Side-chain changes in a minibinder against a Myxococcia thioesterase domain protein

The target, a thioesterase domain-containing protein from Myxococcia: MDATIMSLMRPDIRLAEGGRSELRFEARPEFTIPGGSVQGGIVAVWLDMAMAVAGEGSFSTADLQLQILRPVREGPFDALGSIVREGRRIVFAEAELRAPDGTVLARGRQTAVPVAQTPAP

The starting binder, 81 residues long: ITDKEYYKGLARFKVQIMIRAARRHGHGELVKGLKEFAKHMETASPSLAEAFMDLAEAMESGEVSDEREIIRRAKEIIAAQ

Co-folded model of the target and the binder:
């Protein structure tokens, strides 16, 4: 079994193009806390994944901020990632987690550094 | 989410990574990447794996060499799943 974060979270990656992404997640019971909300750290993973997919795997996180605005319950959820600015030495990205009705449940932002994806020439 | 749906979505992401790498290092990296991805999902999504293997082989033979055409065919393969 391939035990990566991608295979663990099993997102439905619906868009990955043009510095933007759209990932759909389910509120699996093992991700929840008493009361049925998705644990806040899991929400951070989902938003970080959305930003990583938007960046085509080209950067590594240096700083990650999460704000959970409303309880994250039931699902499914759409994580919408965007590259805000892609410089030579620094990348800024953001993501939102939305309920099915479009309500924004959480926001994420990160500062990251570019990384090599394949062997250098 | 089914394995089919998961690998279809993963292909959207992986293809973008491979194209970015190919722009920096040449189409040989794209051919290699498509073959490796096809092998990775061969059991779980054999039709998607076969289609990407066929694309990689068409690129190796020179049948397909234009980047826009490669992208178009990759998107068609994914959409057909």
């Amino acid at each position: 079994m391939d035990a990566t974060i991608m295979s663990l979270m099993r997102p439905d990656i619906r868009l990955a193009e043009g510095g933007r992404s759209e990932l759909r997640f389910e509120a699996r019971p093992e991700f929840t806390i008493p009361g049925g909300s998705v644990q806040g750290g899991i929400v951070a993973v989902w938003l970080d994944m959305a930003m990583a997919v938007a960046g085509e795997g080209s950067f590594s996180t240096a700083d990650l901020q999460l704000q959970i605005l409303r309880p994250v319950r039931e699902g499914p959820f759409d994580a919408l990632g965007s590259i805000v600015r892609e410089g030579r030495r620094i990348v800024f990205a953001e993501a939102e987690l939305r309920a099915p009705d479009g309500t924004v449940l959480a926001r994420g932002r990160q500062t990251a550094v570019p990384v090599a994806q394949t062997p250098a020439p | 989410i089914t394995d089919k749906e998961y690998y279809k979505g993963l292909a959207r992401f992986k293809v973008q990574i491979m194209i970015r790498a190919a722009r920096r290092h040449g189409h040989g990296e794209l051919v290699k990447g498509l073959k490796e991805f096809a092998k990775h999902m061969e059991t779980a999504s054999p039709s998607l794996a076969e289609a990407f293997m066929d694309l990689a082989e068409a690129m190796e033979s020179g049948e397909v060499s234009d980047e826009r055409e490669i992208i178009r065919r990759a998107k068609e393969i994914i959409a057909a799943q």

The site spans the target's N-terminal stretch (including M6, R10 and I13), the region around V53 and E56, and the C-terminal tail from Q117 to P121. The binder lays its first helix across this surface. Every structure and binding outcome below is a computational prediction, not a measurement. Changes always refer to binder positions.

Trial 1. The changes are F13H, K14Y and E60D. F13 packs against target M6, I13, V53 and E56, while K14 and E60 have no stable contact. With these built in, the target is predicted to find the binder a far looser partner. No reliable pose emerges, so the responsible change cannot be identified, and the starting design stays.

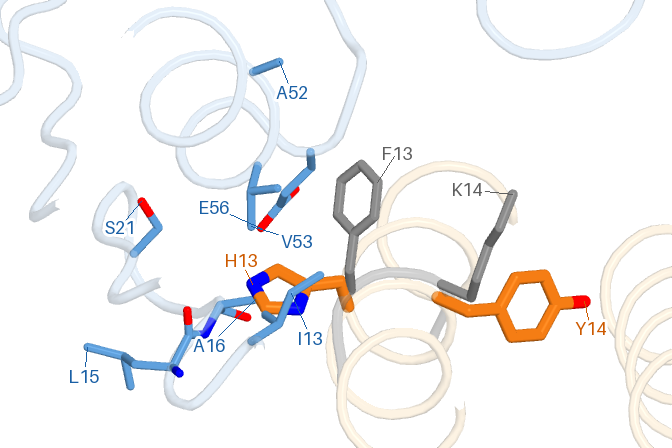
F13H and K14Y overlaid on the earlier pose near target I13, V53 and E56, with old side chains gray, new ones orange and target residues blue. The close-ups each come from a single predicted structure, whose polar contacts are dashed; only those that persist from model to model count as bonds in the text.

Trial 2. Next come Q16E, R20M and H25Q. Q16 rests on target E56, R20 forms a salt bridge with that glutamate and touches target S58 and Q117, and H25 grazes target P119. Predicted recognition is much poorer than in the best design so far. The complex has no dependable pose, plausibly because a positive partner for target E56 disappears just as a negative neighbor arrives.

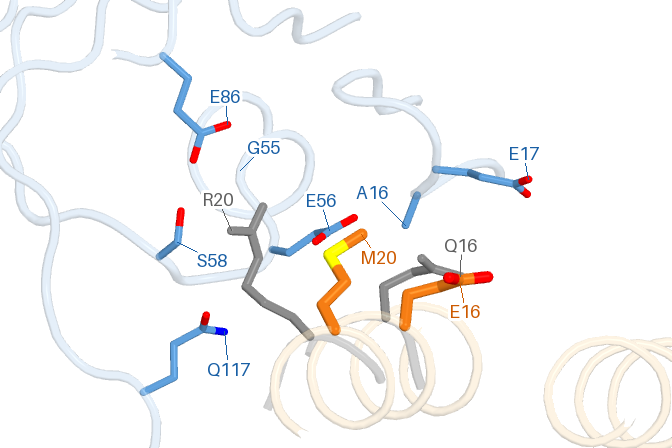
R20M and Q16E overlaid on the earlier pose near target E17, E56 and Q117.

Trial 3. E5D, G9P and I17A replace residues that respectively brush target D12, brush target I13 and pack on target E56. This sequence is predicted to bind far more loosely, and its placement is uncertain. Proline lacks a backbone NH and may kink the first helix, while alanine offers less packing surface.

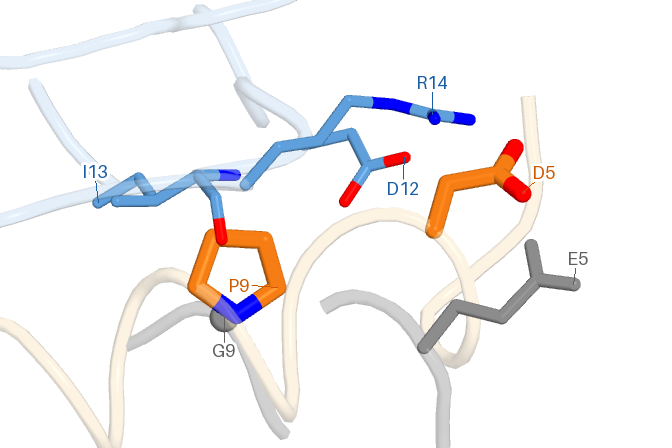
E5D and G9P overlaid on the earlier pose near target D12, I13 and R14.

Trial 4. This trial combines I1Q, F13A and Q16L. I1 touches target R10 and D12, with a backbone hydrogen bond to the arginine. F13 covers the target's M6/I13/V53 patch, and Q16 meets target E56. The calculations indicate that the combination strongly disfavors complex formation. No trustworthy pose results, and removing the ring from that hydrophobic patch is one likely contributor.

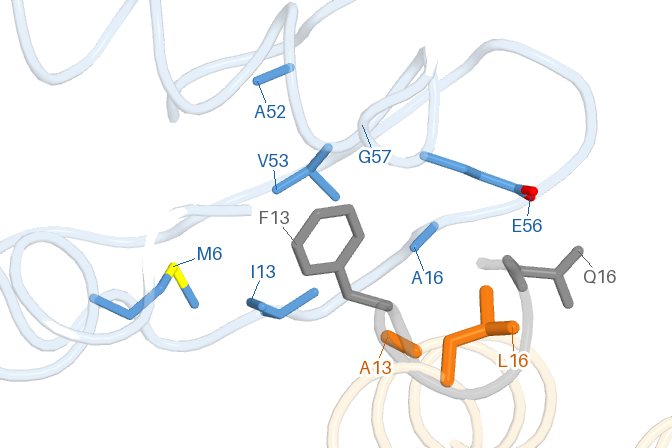
F13A and Q16L near target M6, I13, V53 and E56.

Trial 5. Here the changes are Q16E, M53E and E60N, and only Q16 has a steady contact, with target E56. Predicted affinity is sharply down. The binder shifts, its H40 leaves target D2, and the new E16 lies against target E17 and E56. Repulsion among these carboxylates is a reasonable explanation, although the other replacements, still off the interface, could affect the fold.

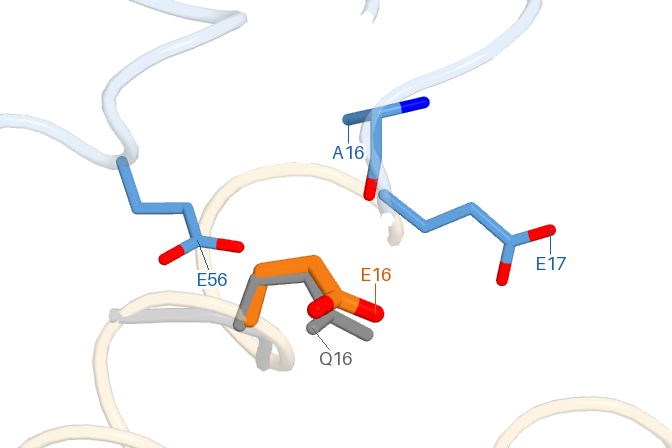
Q16E near target A16, E17 and E56.

Trial 6. L10D, R12A and K75E alter L10, which packs on target M6, R12, which hydrogen-bonds to the backbone of target I13, and K75, which pairs with target E17. The target is expected to find this a much looser partner, and no convincing pose appears. Each change could hurt, by putting charge against methionine, deleting a hydrogen bond donor or reversing a salt bridge.

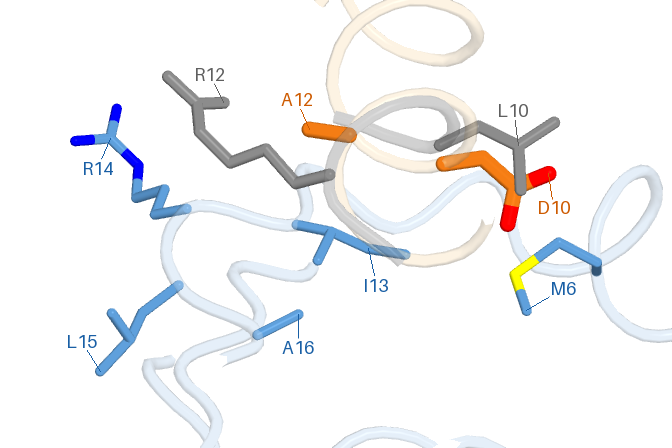
R12A and L10D overlaid on the earlier pose near target M6, I13 and R14.

Trial 7. The set is G9D, R12Y and Q16H. G9 skims target I13, R12 bonds to that residue's backbone, and Q16 leans on target E56. Modelled recognition falls far below that of the best design so far. The pose is unresolved, but aspartate may crowd the space glycine leaves, and tyrosine may not reproduce arginine's hydrogen bond.

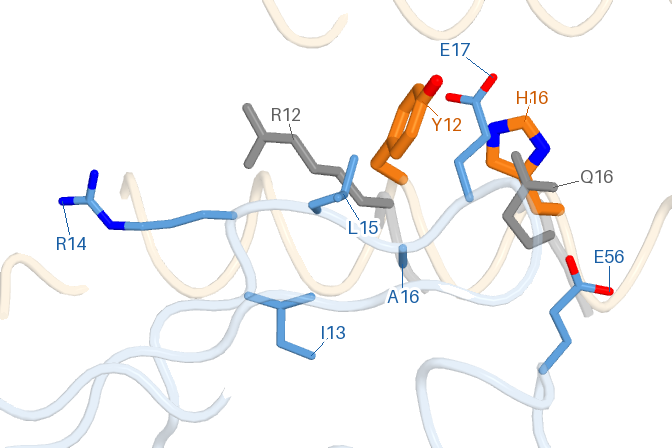
R12Y and Q16H overlaid on the earlier pose near target I13, R14 and E56.

Trial 8. With D3E, I17R and A21P, the affected contacts are D3's salt bridge to target R10, I17's packing on target E56 and A21's slight touch on target T118. The sequence is computed to bind much more loosely, with no credible pose. Glutamate keeps the charge at position 3, so a helix-breaking proline or the loss of isoleucine's compact shape seems a likelier cause.

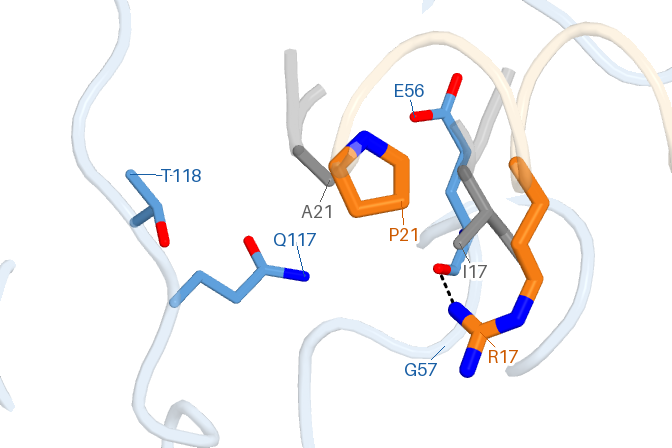
I17R and A21P near target E56, Q117 and T118.

Trial 9. The pair is K14Y and A21L. K14 has no lasting contact, and A21 only grazes target T118. By calculation, the pair strongly disfavors the complex. Y14 reaches target P121, L21 still just grazes target T118, and binder H40 trades target D2 for M1. These contacts do not explain the drop, though K14Y is shared with trial 1.

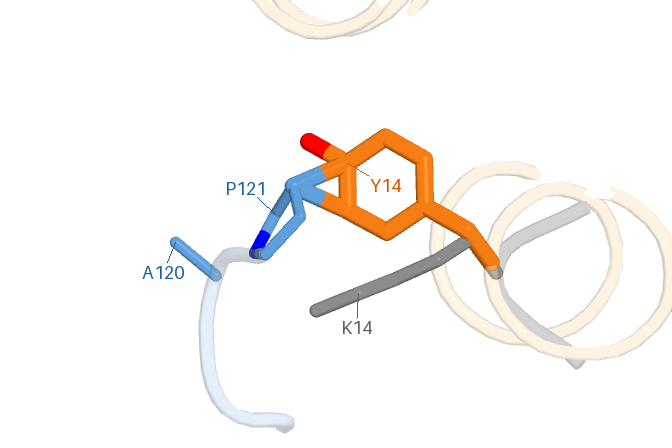
K14Y near target A120 and P121.

Trial 10. D3R, E5S and I17L change the aspartate paired with target R10, the glutamate brushing target D12 and the isoleucine on target E56. Predicted affinity is down by a wide margin, and the binder has no well-defined placement. Facing target R10 with another arginine probably turns attraction into repulsion.

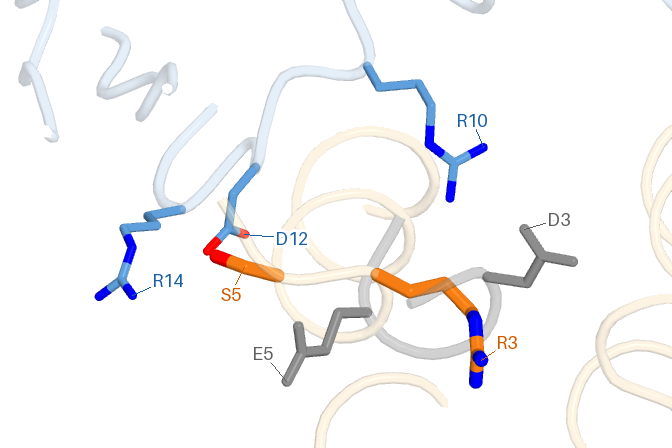
D3R and E5S overlaid on the earlier pose near target R10, D12 and R14.

Trial 11. Now take Q16R, H25R and G33L. Q16 sits on target E56, H25 lightly meets target P119, and G33 has no steady partner. The target is predicted to find this an essentially unchanged partner. R16 adds a salt bridge to target E56 and L33 packs on target P119, while R25 loses contact. Gains and losses may cancel, and the starting design remains the best design so far.

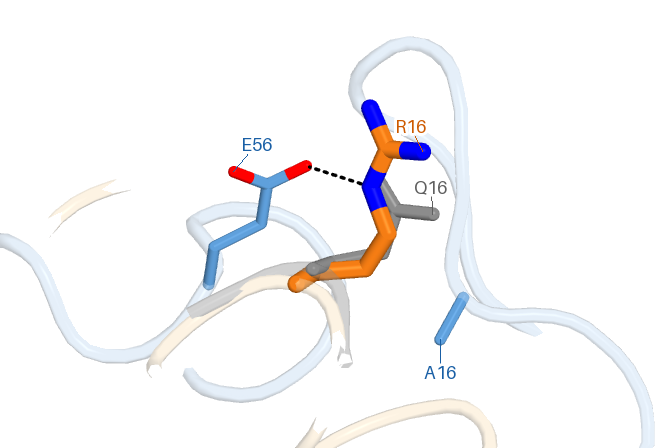
Q16R near target A16 and E56.

Trial 12. F13L and H25M replace the ring on target M6, I13, V53 and E56 and the histidine skimming target P119. Recognition is predicted to be far poorer, and no reliable pose is found. Since H25 was replaced in trial 11 without a net cost, suspicion falls on F13L. Leucine is hydrophobic but may fit less well than a flat ring.

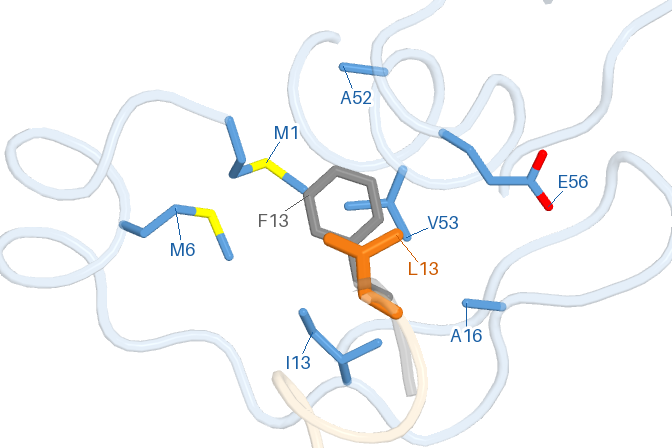
F13L near target M6, I13, V53 and E56.

Trial 13. The changes are Y6W, L10I and K75S. Y6 packs on target M6 and R10 and hydrogen-bonds to the backbone of target S7. L10 also touches target M6, and K75 pairs with target E17. This sequence is expected to bind far more loosely, with its position left uncertain. Losing the tyrosine hydroxyl, reshaping the packing or removing the salt bridge could each contribute.

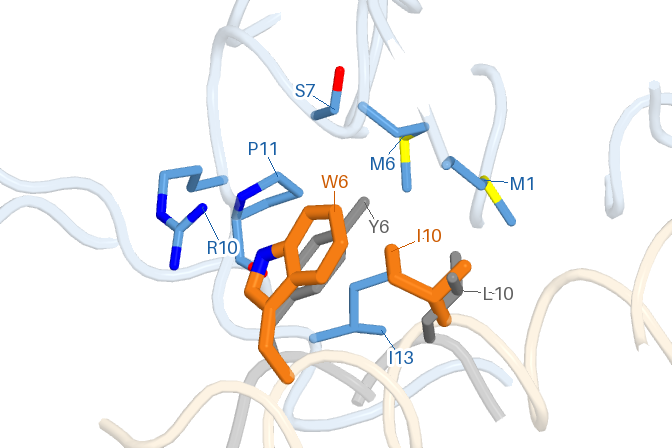
Y6W and L10I near target M6, S7 and R10.

Trial 14. I1P, Y6R and Q16R involve I1 on target R10 and D12, Y6 on target M6, S7 and R10, and Q16 on target E56. The calculations show complex formation to be heavily disfavored, without a dependable pose. Q16R was tolerated in trial 11, which points toward the other changes. Y6R in particular would bring positive charge up to target R10.

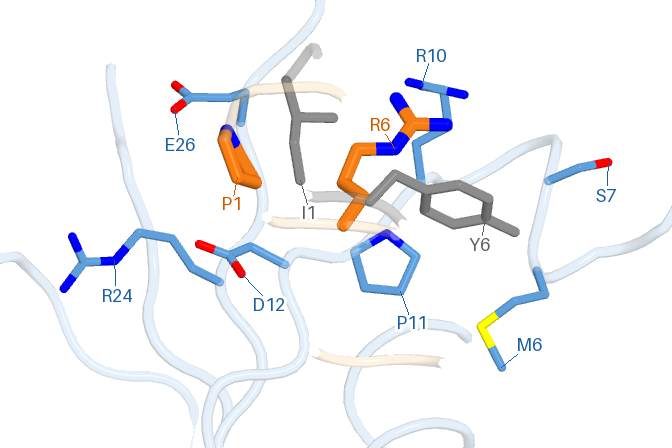
Y6R and I1P overlaid on the earlier pose near target M6, R10 and D12.

Trial 15. This trial joins F13H, A21L and E60D. F13 lies on target M6, I13, V53 and E56, A21 brushes target T118, and E60 has no stable contact. Predicted affinity is up, and all three changes carry forward. H13 keeps those contacts except M6, L21 packs along target Q117, T118 and P119, and D60 shows no steady partner. Histidine preserves a flat ring and leucine reaches the tail, which may explain the gain. Each change also appeared in trial 1 or 9, where K14Y now looks the likely liability.

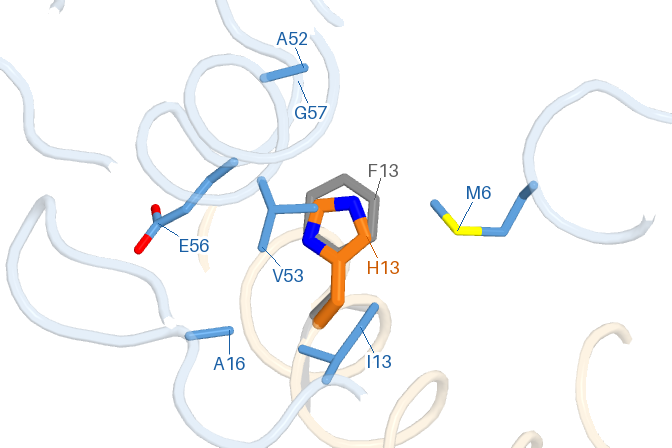
F13H near target M6, I13, V53 and E56.

Trial 16. K35E and H40N both lie in the second helix, and neither old residue holds a steady contact in the best design so far. The target is predicted to find this variant a tighter partner, so both changes are kept. Neither new side chain engages the target. Instead, binder R12 gains target R14 and L15, and binder Q16 gains target A16. Binder L21 leaves target T118, and H25 leaves target Q117 and P119. The benefit is presumably indirect, perhaps through how the helices settle.

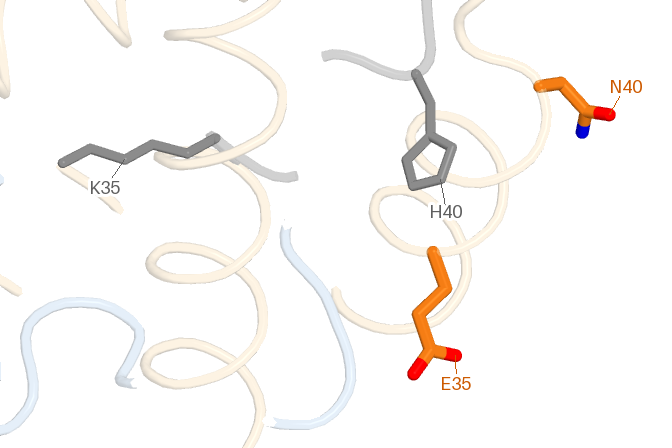
H40N and K35E, with the old binder overlaid on the new pose and no target residue close enough to draw.

Trial 17. The changes are K14Y, G33S and R72A. K14 now hydrogen-bonds to the backbone of target A120, while G33 and R72 have no lasting contacts. Predicted recognition is much poorer than in the best design so far. The pose shifts and Y14 lands on target F92, with S33 and A72 still unengaged. Binder R20 and L21 lose target Q117, and binder Q16 loses target A16. Tyrosine here may disturb the seating against the tail, which would fit all three K14Y variants.

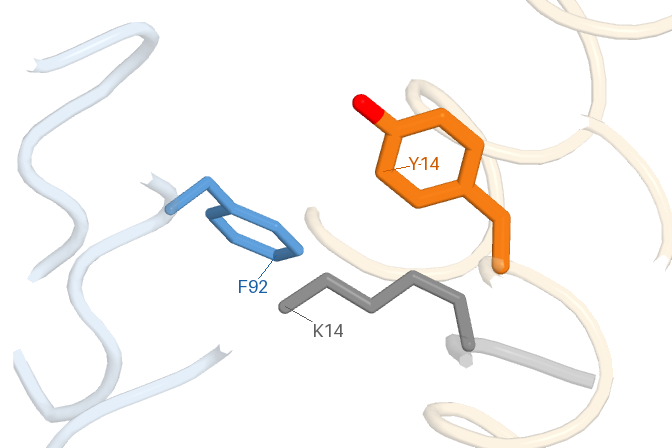
K14Y near target F92, with the old binder overlaid on the new pose.

Trial 18. H13F, D60N and E67D are tried together. H13 touches target I13, V53 and P121. D60 now hydrogen-bonds to target T4 and packs on it and target M6, while E67 skims target Q117 and T118. The sequence is predicted to bind more loosely and is not kept. F13 regains target M6 and E56 but lacks P121, N60 retains the hydrogen bond and the M6 contact, and D67 bonds to target T118. Binder R20 loses target Q117. This mixed exchange gives no clear cause.

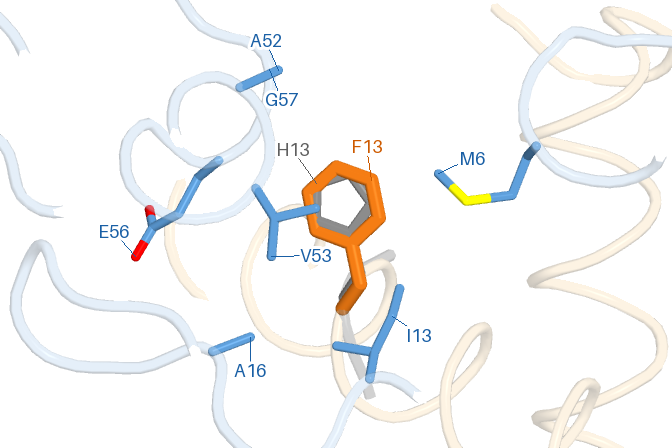
H13F near target M6, I13, V53 and E56.

The best design overall comes from trial 16 and carries F13H, A21L, K35E, H40N and E60D. It has a confidently modelled interface and is predicted to bind far better than the start.

Its sequence: ITDKEYYKGLARHKVQIMIRLARRHGHGELVKGLEEFAKNMETASPSLAEAFMDLAEAMDSGEVSDEREIIRRAKEIIAAQ

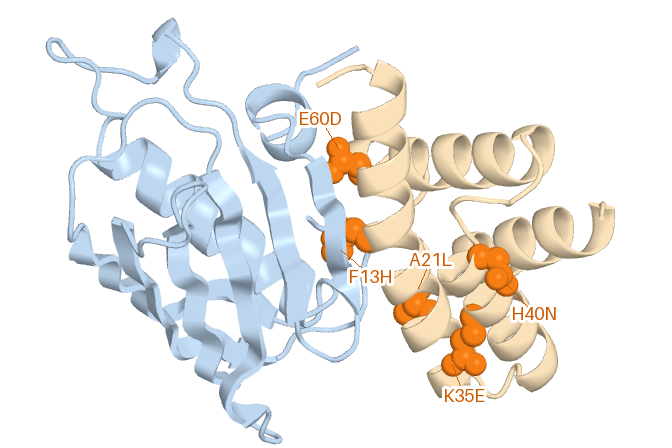
The final complex, with the target pale blue, the binder pale orange and side chains that differ from the start as orange spheres.

What does this target want? The predictions favor an unbroken first helix carrying most of the interface. At its beginning, that means acidic D3 opposite target R10, Y6 and hydrophobic L10 against target M6, and R12 bonding to the backbone of target I13. Position 13 suits a flat ring over target I13 and V53, with histidine in the best design. Further along, they favor K14 at the backbone of target A120, glutamine or arginine at 16, aliphatic I17 and L21 against target Q117, and positive R20 between target E56 and E86. From the other helices, D60 meets target T4, and hydrophobic M59 and I70 pack on target P119, while E35 and N40 may help indirectly.

The predictions argue against tyrosine at 14, alanine or leucine at 13, proline within the first helix, acid at 16 and positive charge facing target R10. Every trial combines changes, so these single-position preferences remain inferences.